Nanobody variants against a Flavobacterium head decoration protein

The target is a head decoration protein from an unclassified Flavobacterium, possibly a single domain of it: MSRIIGSFYMKKTEDGNLQGEYTNNEQFTVSTENSVLLVAGPEPYLGEYATTWREPDKVMHARLIVSAISAKDTNTYAKYKLVWSDLNNVPIYEGEAILAEGLLIGHFVSLP

The starting nanobody (VHH), numbered sequentially along the chain, is: EVQLVESGGGLVQAGGSLRLSCVASGITVRTSWLAWYRQPPGNERDWVATIIKKHIDYADSVKGRFTVSRDNAKNTLYLQMNSLEPEDTATYYCWDIFGDIWGQGTLVTVSS

Structure prediction before any mutation:
Amino acid sequence: MSRIIGSFYMKKTEDGNLQGEYTNNEQFTVSTENSVLLVAGPEPYLGEYATTWREPDKVMHARLIVSAISAKDTNTYAKYKLVWSDLNNVPIYEGEAILAEGLLIGHFVSLP
Amino acid sequence: EVQLVESGGGLVQAGGSLRLSCVASGITVRTSWLAWYRQPPGNERDWVATIIKKHIDYADSVKGRFTVSRDNAKNTLYLQMNSLEPEDTATYYCWDIFGDIWGQGTLVTVSS
Repeated sequence: MSRIIGSFYMKKTEDGNLQGEYTNNEQFTVSTENSVLLVAGPEPYLGEYATTWREPDKVMHARLIVSAISAKDTNTYAKYKLVWSDLNNVPIYEGEAILAEGLLIGHFVSLP
Repeated sequence: EVQLVESGGGLVQAGGSLRLSCVASGITVRTSWLAWYRQPPGNERDWVATIIKKHIDYADSVKGRFTVSRDNAKNTLYLQMNSLEPEDTATYYCWDIFGDIWGQGTLVTVSS
């Protein structure tokens, strides 16, 4: 089947959760995704989240892990890695993002 | 062993109210990622609501009429259903999302 490719932004809320919107190559509209913090990482956006988004026919539940992409010999978080996994911990989407204007802004692609 | 037991279903006239209970053992309701789903006769299971920590999300069709709550001392999840409509007729299930454990369900029938 065709690969889903999309873009998103996420904003960290006061309680440590993520609230965001996304779109993809199969929709004209923008949809929401809400992520509840399960395990905080060492930096504000890093961590493990229980995430929920709506598709036309159903609500999706997944585990989202946000980690840093950095060179080992620098202390810079230039990019973030995002991995969405189903409830059996099988990765279903992955993406990368930057932090800009207080938002995590990036892309995602479906995994086979 | 994780077990979820739903109760509180029954026959009610349109406009009425019911409160469903989901008693859990083997998990702690306070910290679990739990959901209510319903299966109308002859149809697929539909998402009703999800709760994790302080975050609660509802399907549009029940928002404003249904309320999820929990009693941590009794390790019980509740679904308060108000302004019931015949379209709410279904078997209602609670679901431990990470453990992938479903209860046996409780039947709600709303008559006109």

Every structure and outcome here comes from computational prediction, and nothing is measured.

Variant 1. Lys53Leu, in the binder's CDR2, ranks worse than the starting design, which remains the parent sequence. The replacement exchanges a flexible, positively charged side chain for a branched hydrocarbon. Neither sequence is placed reliably on the target, so there are no contacts to explain the difference.

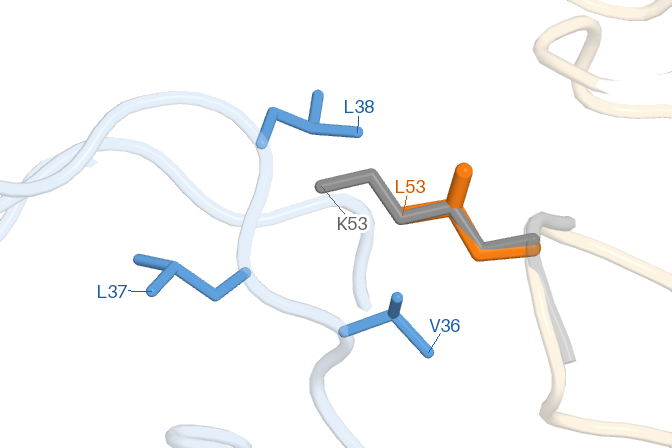
Lys53Leu near target Val36, Leu37 and Leu38, with the old side chain in gray, the new one in orange and the target's residues in blue. Here and below, any dashes link polar atoms that lie close in one sampled model; the text follows the consensus of the predictions, so the two can differ.

Variant 2. Trp95Asp, in CDR3, also ranks worse and is dropped. A large aromatic surface gives way to a small carboxylate, which is generally costly to bury. The binder's position is uncertain both before and after, so the loss cannot be traced to a particular target residue.

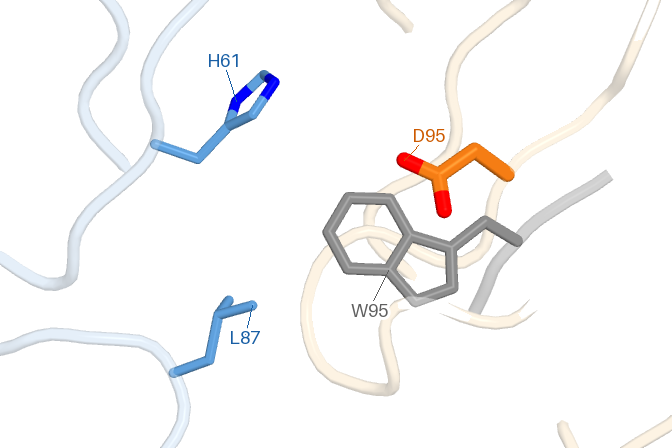
Trp95Asp shown with target His61 and Leu87.

Variant 3. With Ile52Ser in CDR2, the design ranks worse, and the parent sequence stands. Serine is smaller and more polar than isoleucine and offers less surface for hydrophobic contact. Whether that is the cause remains open, since neither sequence yields a dependable model of the complex.

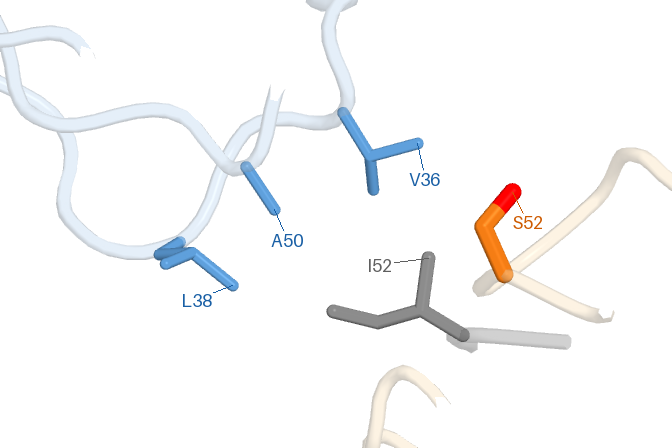
Ile52Ser beside target Val36, Leu38 and Ala50.

Variant 4. Trp33Phe, in CDR1, ranks far better and becomes the parent sequence. The binder, previously without a settled position, now adopts a well-defined one, with Phe33 lying against target Ala50 and His61. A single aromatic ring suits both the alanine methyl group and the flat histidine side chain. Tryptophan's larger double ring may simply not fit there, although the earlier model is too uncertain to show a clash.

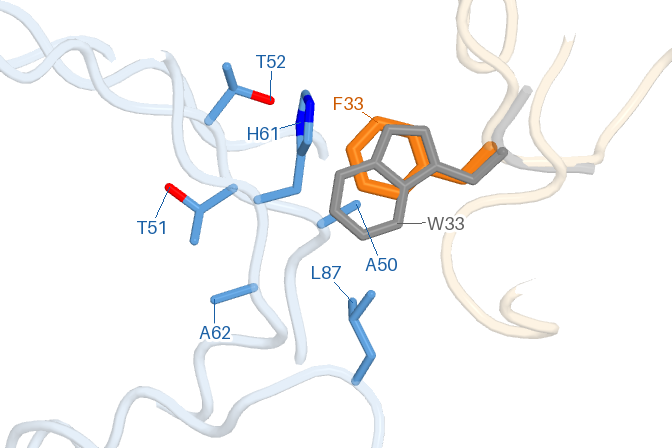
Trp33Phe among target Ala50, Thr51, Thr52, His61, Ala62 and Leu87.

Variant 5. Ile97Ser, in CDR3, is predicted to destabilize the complex substantially and is not kept. In the parent sequence, Ile97 rests against target His61, the same residue that binder Phe33 meets. With serine, the binder can no longer be placed with confidence. The likely reason is that a short hydroxyl side chain cannot cover the histidine ring as isoleucine does.

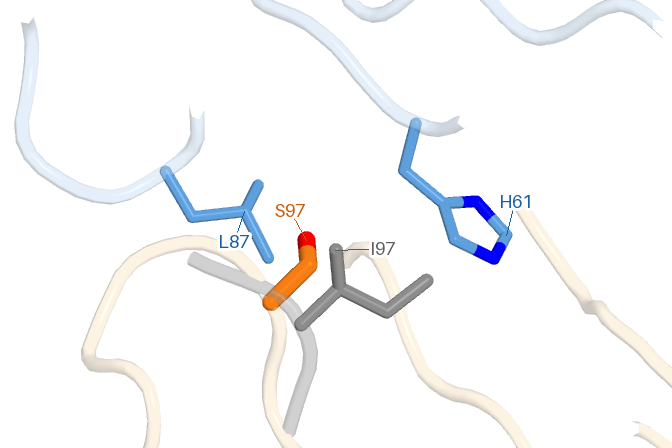
Ile97Ser next to target His61 and Leu87.

Variant 6. The CDR3 replacement Phe98Gln ranks far worse, leaving the parent sequence unchanged. Phe98 nestles against target Leu38, Ala50, Ala62 and Arg63, a mostly nonpolar patch if the hydrocarbon stem of the arginine is included. The glutamine variant has no reliable docked arrangement. A flexible chain ending in a polar amide is probably a poor substitute for a rigid hydrophobic ring on this surface.

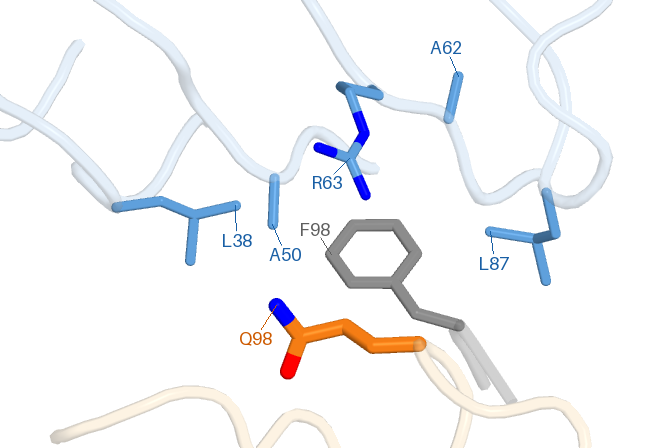
Phe98Gln with target Leu38, Ala50, Ala62, Arg63 and Leu87.

Variant 7. For Thr50Asp, in the binder's CDR2, the prediction is a strongly destabilized complex, and threonine stays. Thr50 only grazes target His61, yet the aspartate variant loses its defined position altogether. So light a contact does not explain so large an effect. One possibility is that a negative charge is hard to accommodate beside the nonpolar side chains gathered around the histidine.

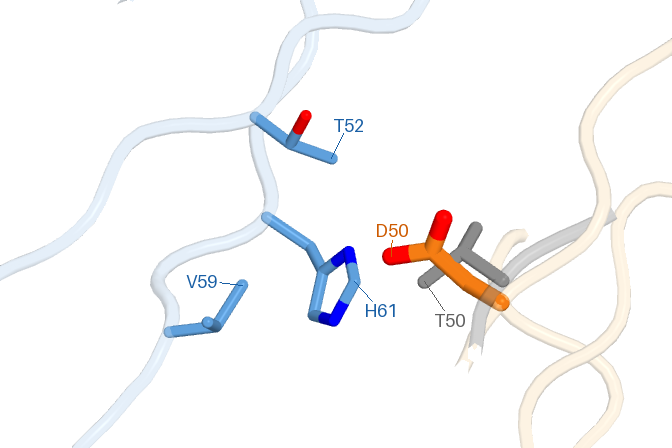
Binder Thr50Asp near target Thr52, Val59 and His61.

Variant 8. Phe98Tyr ranks far worse than the parent sequence and is discarded. The ring is retained and only a hydroxyl is added, but the fit against target Leu38, Ala50, Ala62 and Arg63 gives way to an uncertain placement. Aromatic character alone is therefore not enough. The site may lack either room or a hydrogen-bonding partner for an oxygen at the ring's tip.

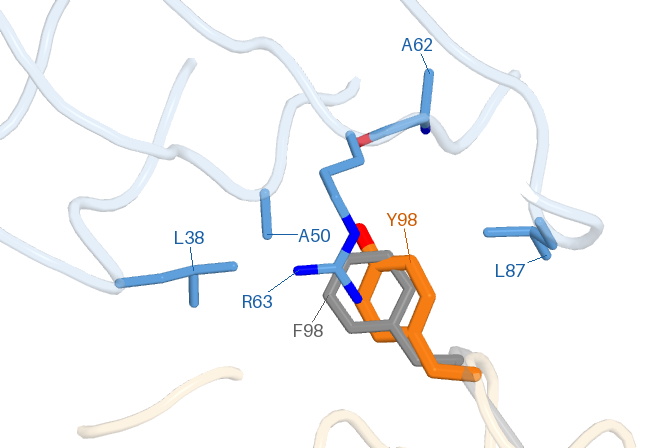
Phe98Tyr alongside target Leu38, Ala50, Ala62, Arg63 and Leu87.

Variant 9. Phe98Val is predicted to destabilize the complex greatly, so Phe98 is retained. Valine is nonpolar, but it is short and probably cannot span the patch from target Leu38 and Ala50 to Ala62 and Arg63. No trustworthy arrangement emerges for this variant. Together with the glutamine and tyrosine results, this suggests that size, shape and hydrophobicity all matter here.

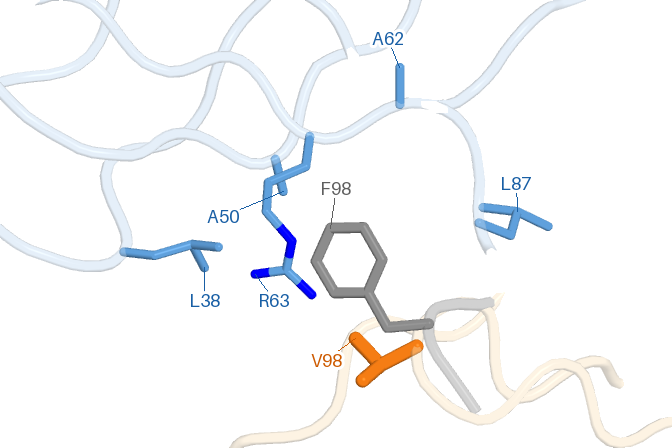
Phe98Val, overlaid on the parent sequence's pose, with target Leu38, Ala50, Ala62, Arg63 and Leu87.

Variant 10. Ile52Val, in CDR2, ranks better and joins Phe33 in the new parent sequence. Both side chains lie against target Val36, so the contacts do not reveal the source of the gain. Valine keeps the branched, nonpolar character with one carbon fewer and may sit more comfortably. Serine ranks worse in the starting background, which hints that a smaller residue helps only if it stays hydrophobic.

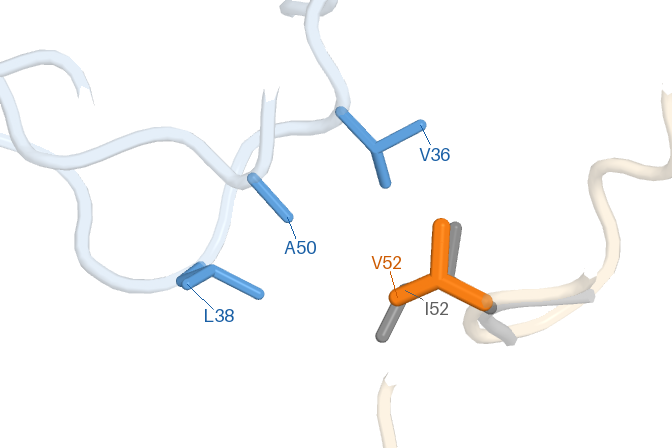
Binder Ile52Val close to target Val36, Leu38 and Ala50.

Variant 11. Phe98Asn ranks far worse and is set aside. In the updated parent sequence, Phe98 still covers target Leu38, Ala50, Ala62 and Arg63, whereas the asparagine variant has no clear position on the target. Being both short and polar, asparagine plausibly combines the drawbacks of valine and glutamine.

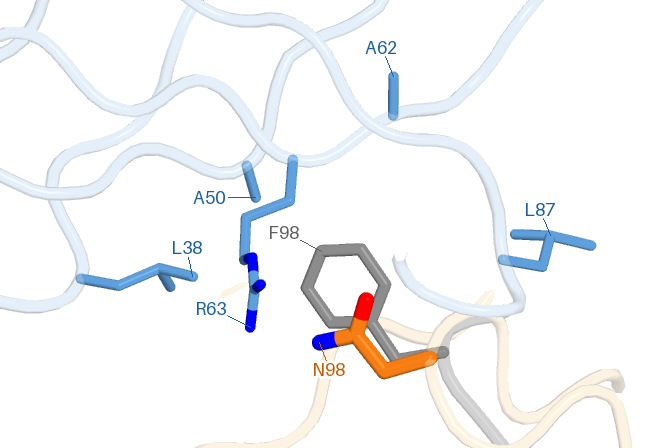
Phe98Asn amid target Leu38, Ala50, Ala62, Arg63 and Leu87.

Variant 12. Phe98Val, this time in the presence of Val52, again ranks far worse and is not carried forward. The ring's contacts with target Leu38, Ala50, Ala62 and Arg63 are once more replaced by an unresolved placement. The improvement at binder position 52 evidently does not make up for a smaller side chain at position 98.

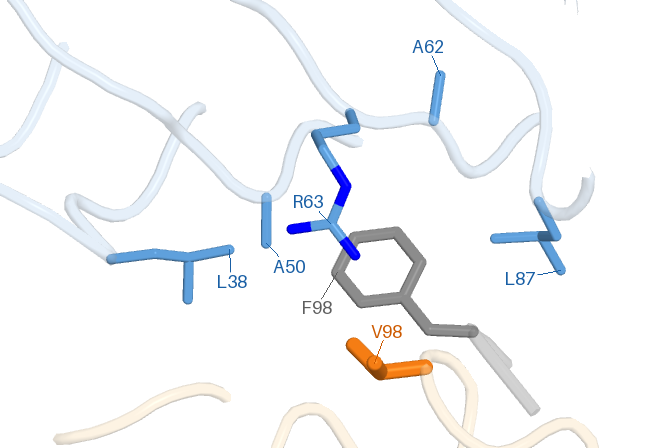
Phe98Val in the Val52 background, with target Leu38, Ala50, Ala62, Arg63 and Leu87.

Variant 13. Phe33Trp, which restores the original CDR1 residue, is predicted to destabilize the complex severely, and phenylalanine stays. The fit against target Ala50 and His61 gives way to the same uncertainty seen in the starting design. This mirrors variant 4 and supports the inference that tryptophan is too bulky or differently shaped for the site, with either isoleucine or valine at binder position 52.

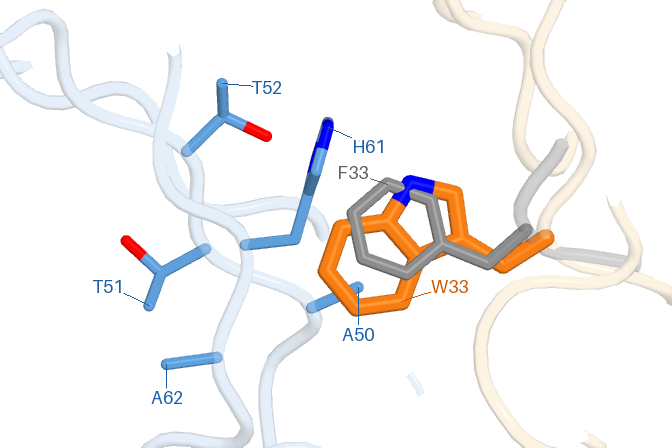
Phe33Trp with target Ala50, Thr51, Thr52, His61 and Ala62.

Variant 14. Asp57Asn, in CDR2, ranks far worse, so the parent sequence keeps its aspartate. Asp57 forms a salt bridge with target Arg54. Asn57 loses that pairing and makes only a glancing contact with target Asn34. Since the two side chains are nearly the same size and shape, the negative charge is most likely what matters.

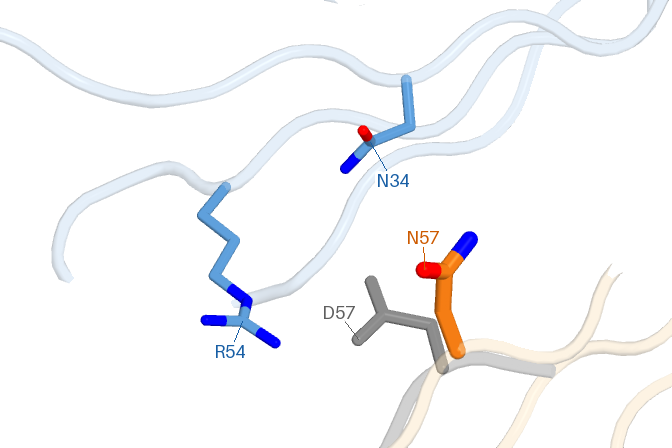
Asp57Asn shown with target Asn34 and Arg54.

Variant 15. Phe33Arg brings a large predicted destabilization of the complex and is dropped. Where phenylalanine lies against target Ala50 and His61, arginine leaves the binder without a convincing placement. A long, charged side chain is probably hard to bury against these residues. With tryptophan also disfavored, the position appears to need a compact, nonpolar ring.

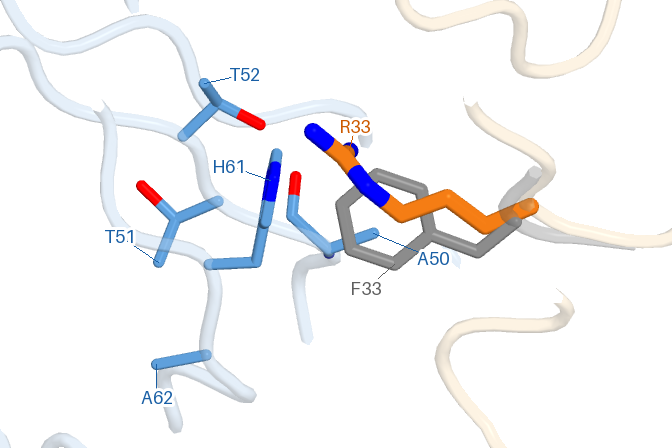
Phe33Arg, superimposed on the parent sequence's pose, with target Ala50, Thr51, Thr52, His61 and Ala62.

Variant 16. His55Trp, in CDR2, is predicted to stabilize the complex markedly and enters the parent sequence alongside Phe33 and Val52. His55 contacts only target Val36, while Trp55 also extends over target Asn34 and Thr52. The broad indole ring probably helps by covering more of this stretch of strand surface. The hydrogen bond to target His61 also passes from binder Tyr37, in the framework, to binder Thr50, so a small shift of the wider interface may contribute.

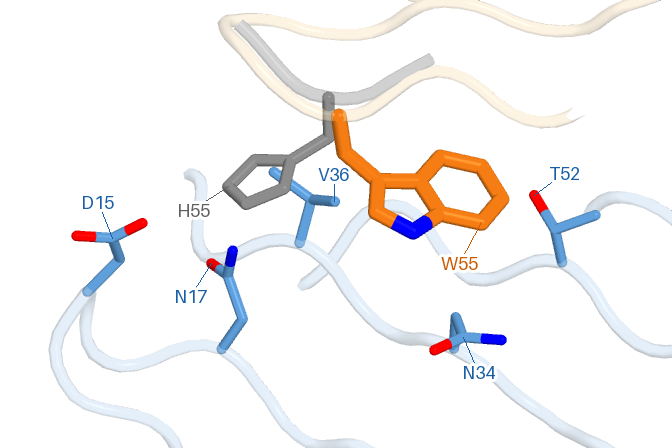
His55Trp near target Asp15, Asn17, Asn34, Val36 and Thr52.

Variant 17. Trp55Tyr ranks worse, and Trp55 is kept. Tyrosine still meets target Asn34 and Val36 but no longer reaches target Thr52. At target His61, binder Tyr37 trades its close nonpolar contact for a hydrogen bond, and binder Thr50 loses its hydrogen bond. A single ring seems to provide only part of the coverage that tryptophan gives.

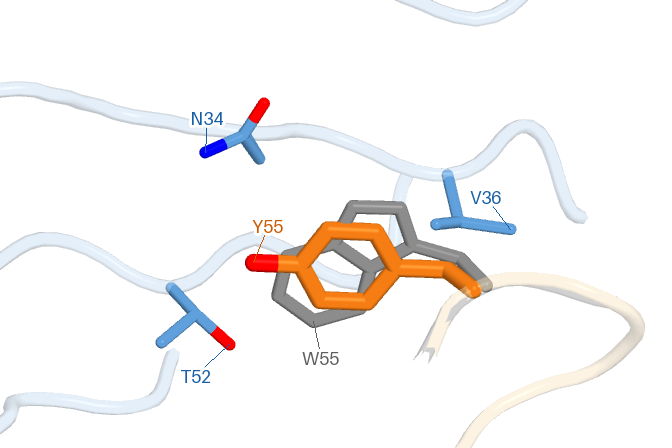
Trp55Tyr beside target Asn34, Val36 and Thr52.

Variant 18. With Trp55Lys, the design ranks far worse, and the parent sequence is unchanged. Lysine retains only the contact with target Val36. Binder Tyr37 and Thr50 rearrange at target His61 as in the tyrosine variant, and framework Trp47 also loses its contact with target Arg54. Across histidine, tyrosine, lysine and tryptophan, the results fit a preference for a broad, flat side chain at binder position 55.

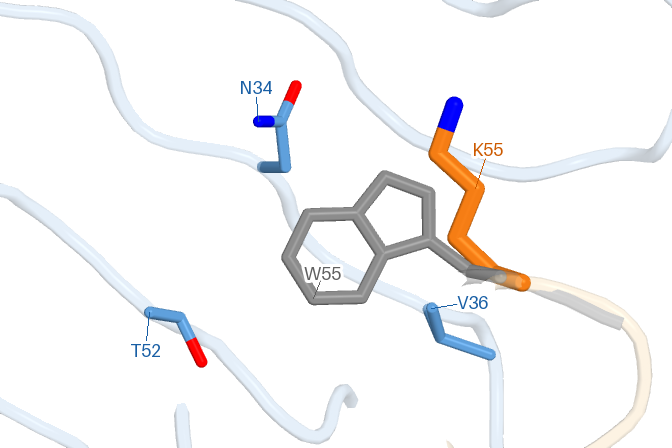
Trp55Lys with target Asn34, Val36 and Thr52.

The best design overall is variant 16, which carries Trp33Phe, Ile52Val and His55Trp. It ranks far better than the starting design, and its interface is predicted with confidence.

Its sequence is: EVQLVESGGGLVQAGGSLRLSCVASGITVRTSFLAWYRQPPGNERDWVATIVKKWIDYADSVKGRFTVSRDNAKNTLYLQMNSLEPEDTATYYCWDIFGDIWGQGTLVTVSS

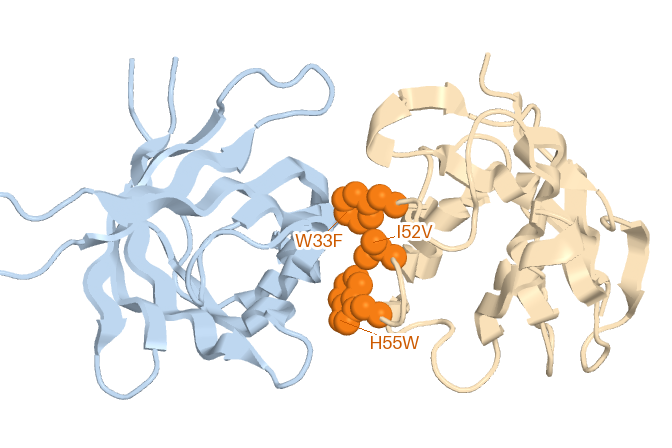
The whole final complex, with the target in pale blue, the binder in pale orange and the side chains that differ from the start as orange spheres.

The predictions favor a binder that covers the target's strands with closely fitted nonpolar side chains, centered on target Ala50 and His61. Binder Phe33 meets both, and Phe98 fills the neighboring patch of target Leu38, Ala50, Ala62 and Arg63. Phenylalanine outranks every alternative tried at either position. Target His61 is further enclosed by binder Tyr37, Trp95 and Ile97 and is hydrogen bonded to binder Thr50, while binder Trp95 and Asp100 lie against target Leu87 in a loop.

Around target Val36, the preferred residues are a small, branched hydrophobe at binder position 52, where valine also touches target Ala50, and a tryptophan at position 55 that spreads across to target Asn34 and Thr52. Binder Lys53 rests on target Val36 and hydrogen bonds to the backbone of target Leu37, which leucine's side chain could not do.

At target Arg54, the models favor negative charge. Binder Asp57 and framework Asp60 form salt bridges with it, the backbone of binder Tyr58 adds a hydrogen bond, and binder Trp47 lies against both it and target Val59. Binder Lys63 puts a like charge near this arginine, a possible liability that remains untested.

The predictions argue against tryptophan or arginine at binder position 33, against smaller, more polar or hydroxyl-bearing substitutes for Phe98, and against aspartate at 50 or 95. They also disfavor serine at 52 or 97, leucine at 53, a smaller ring or lysine at 55, and loss of the negative charge at 57.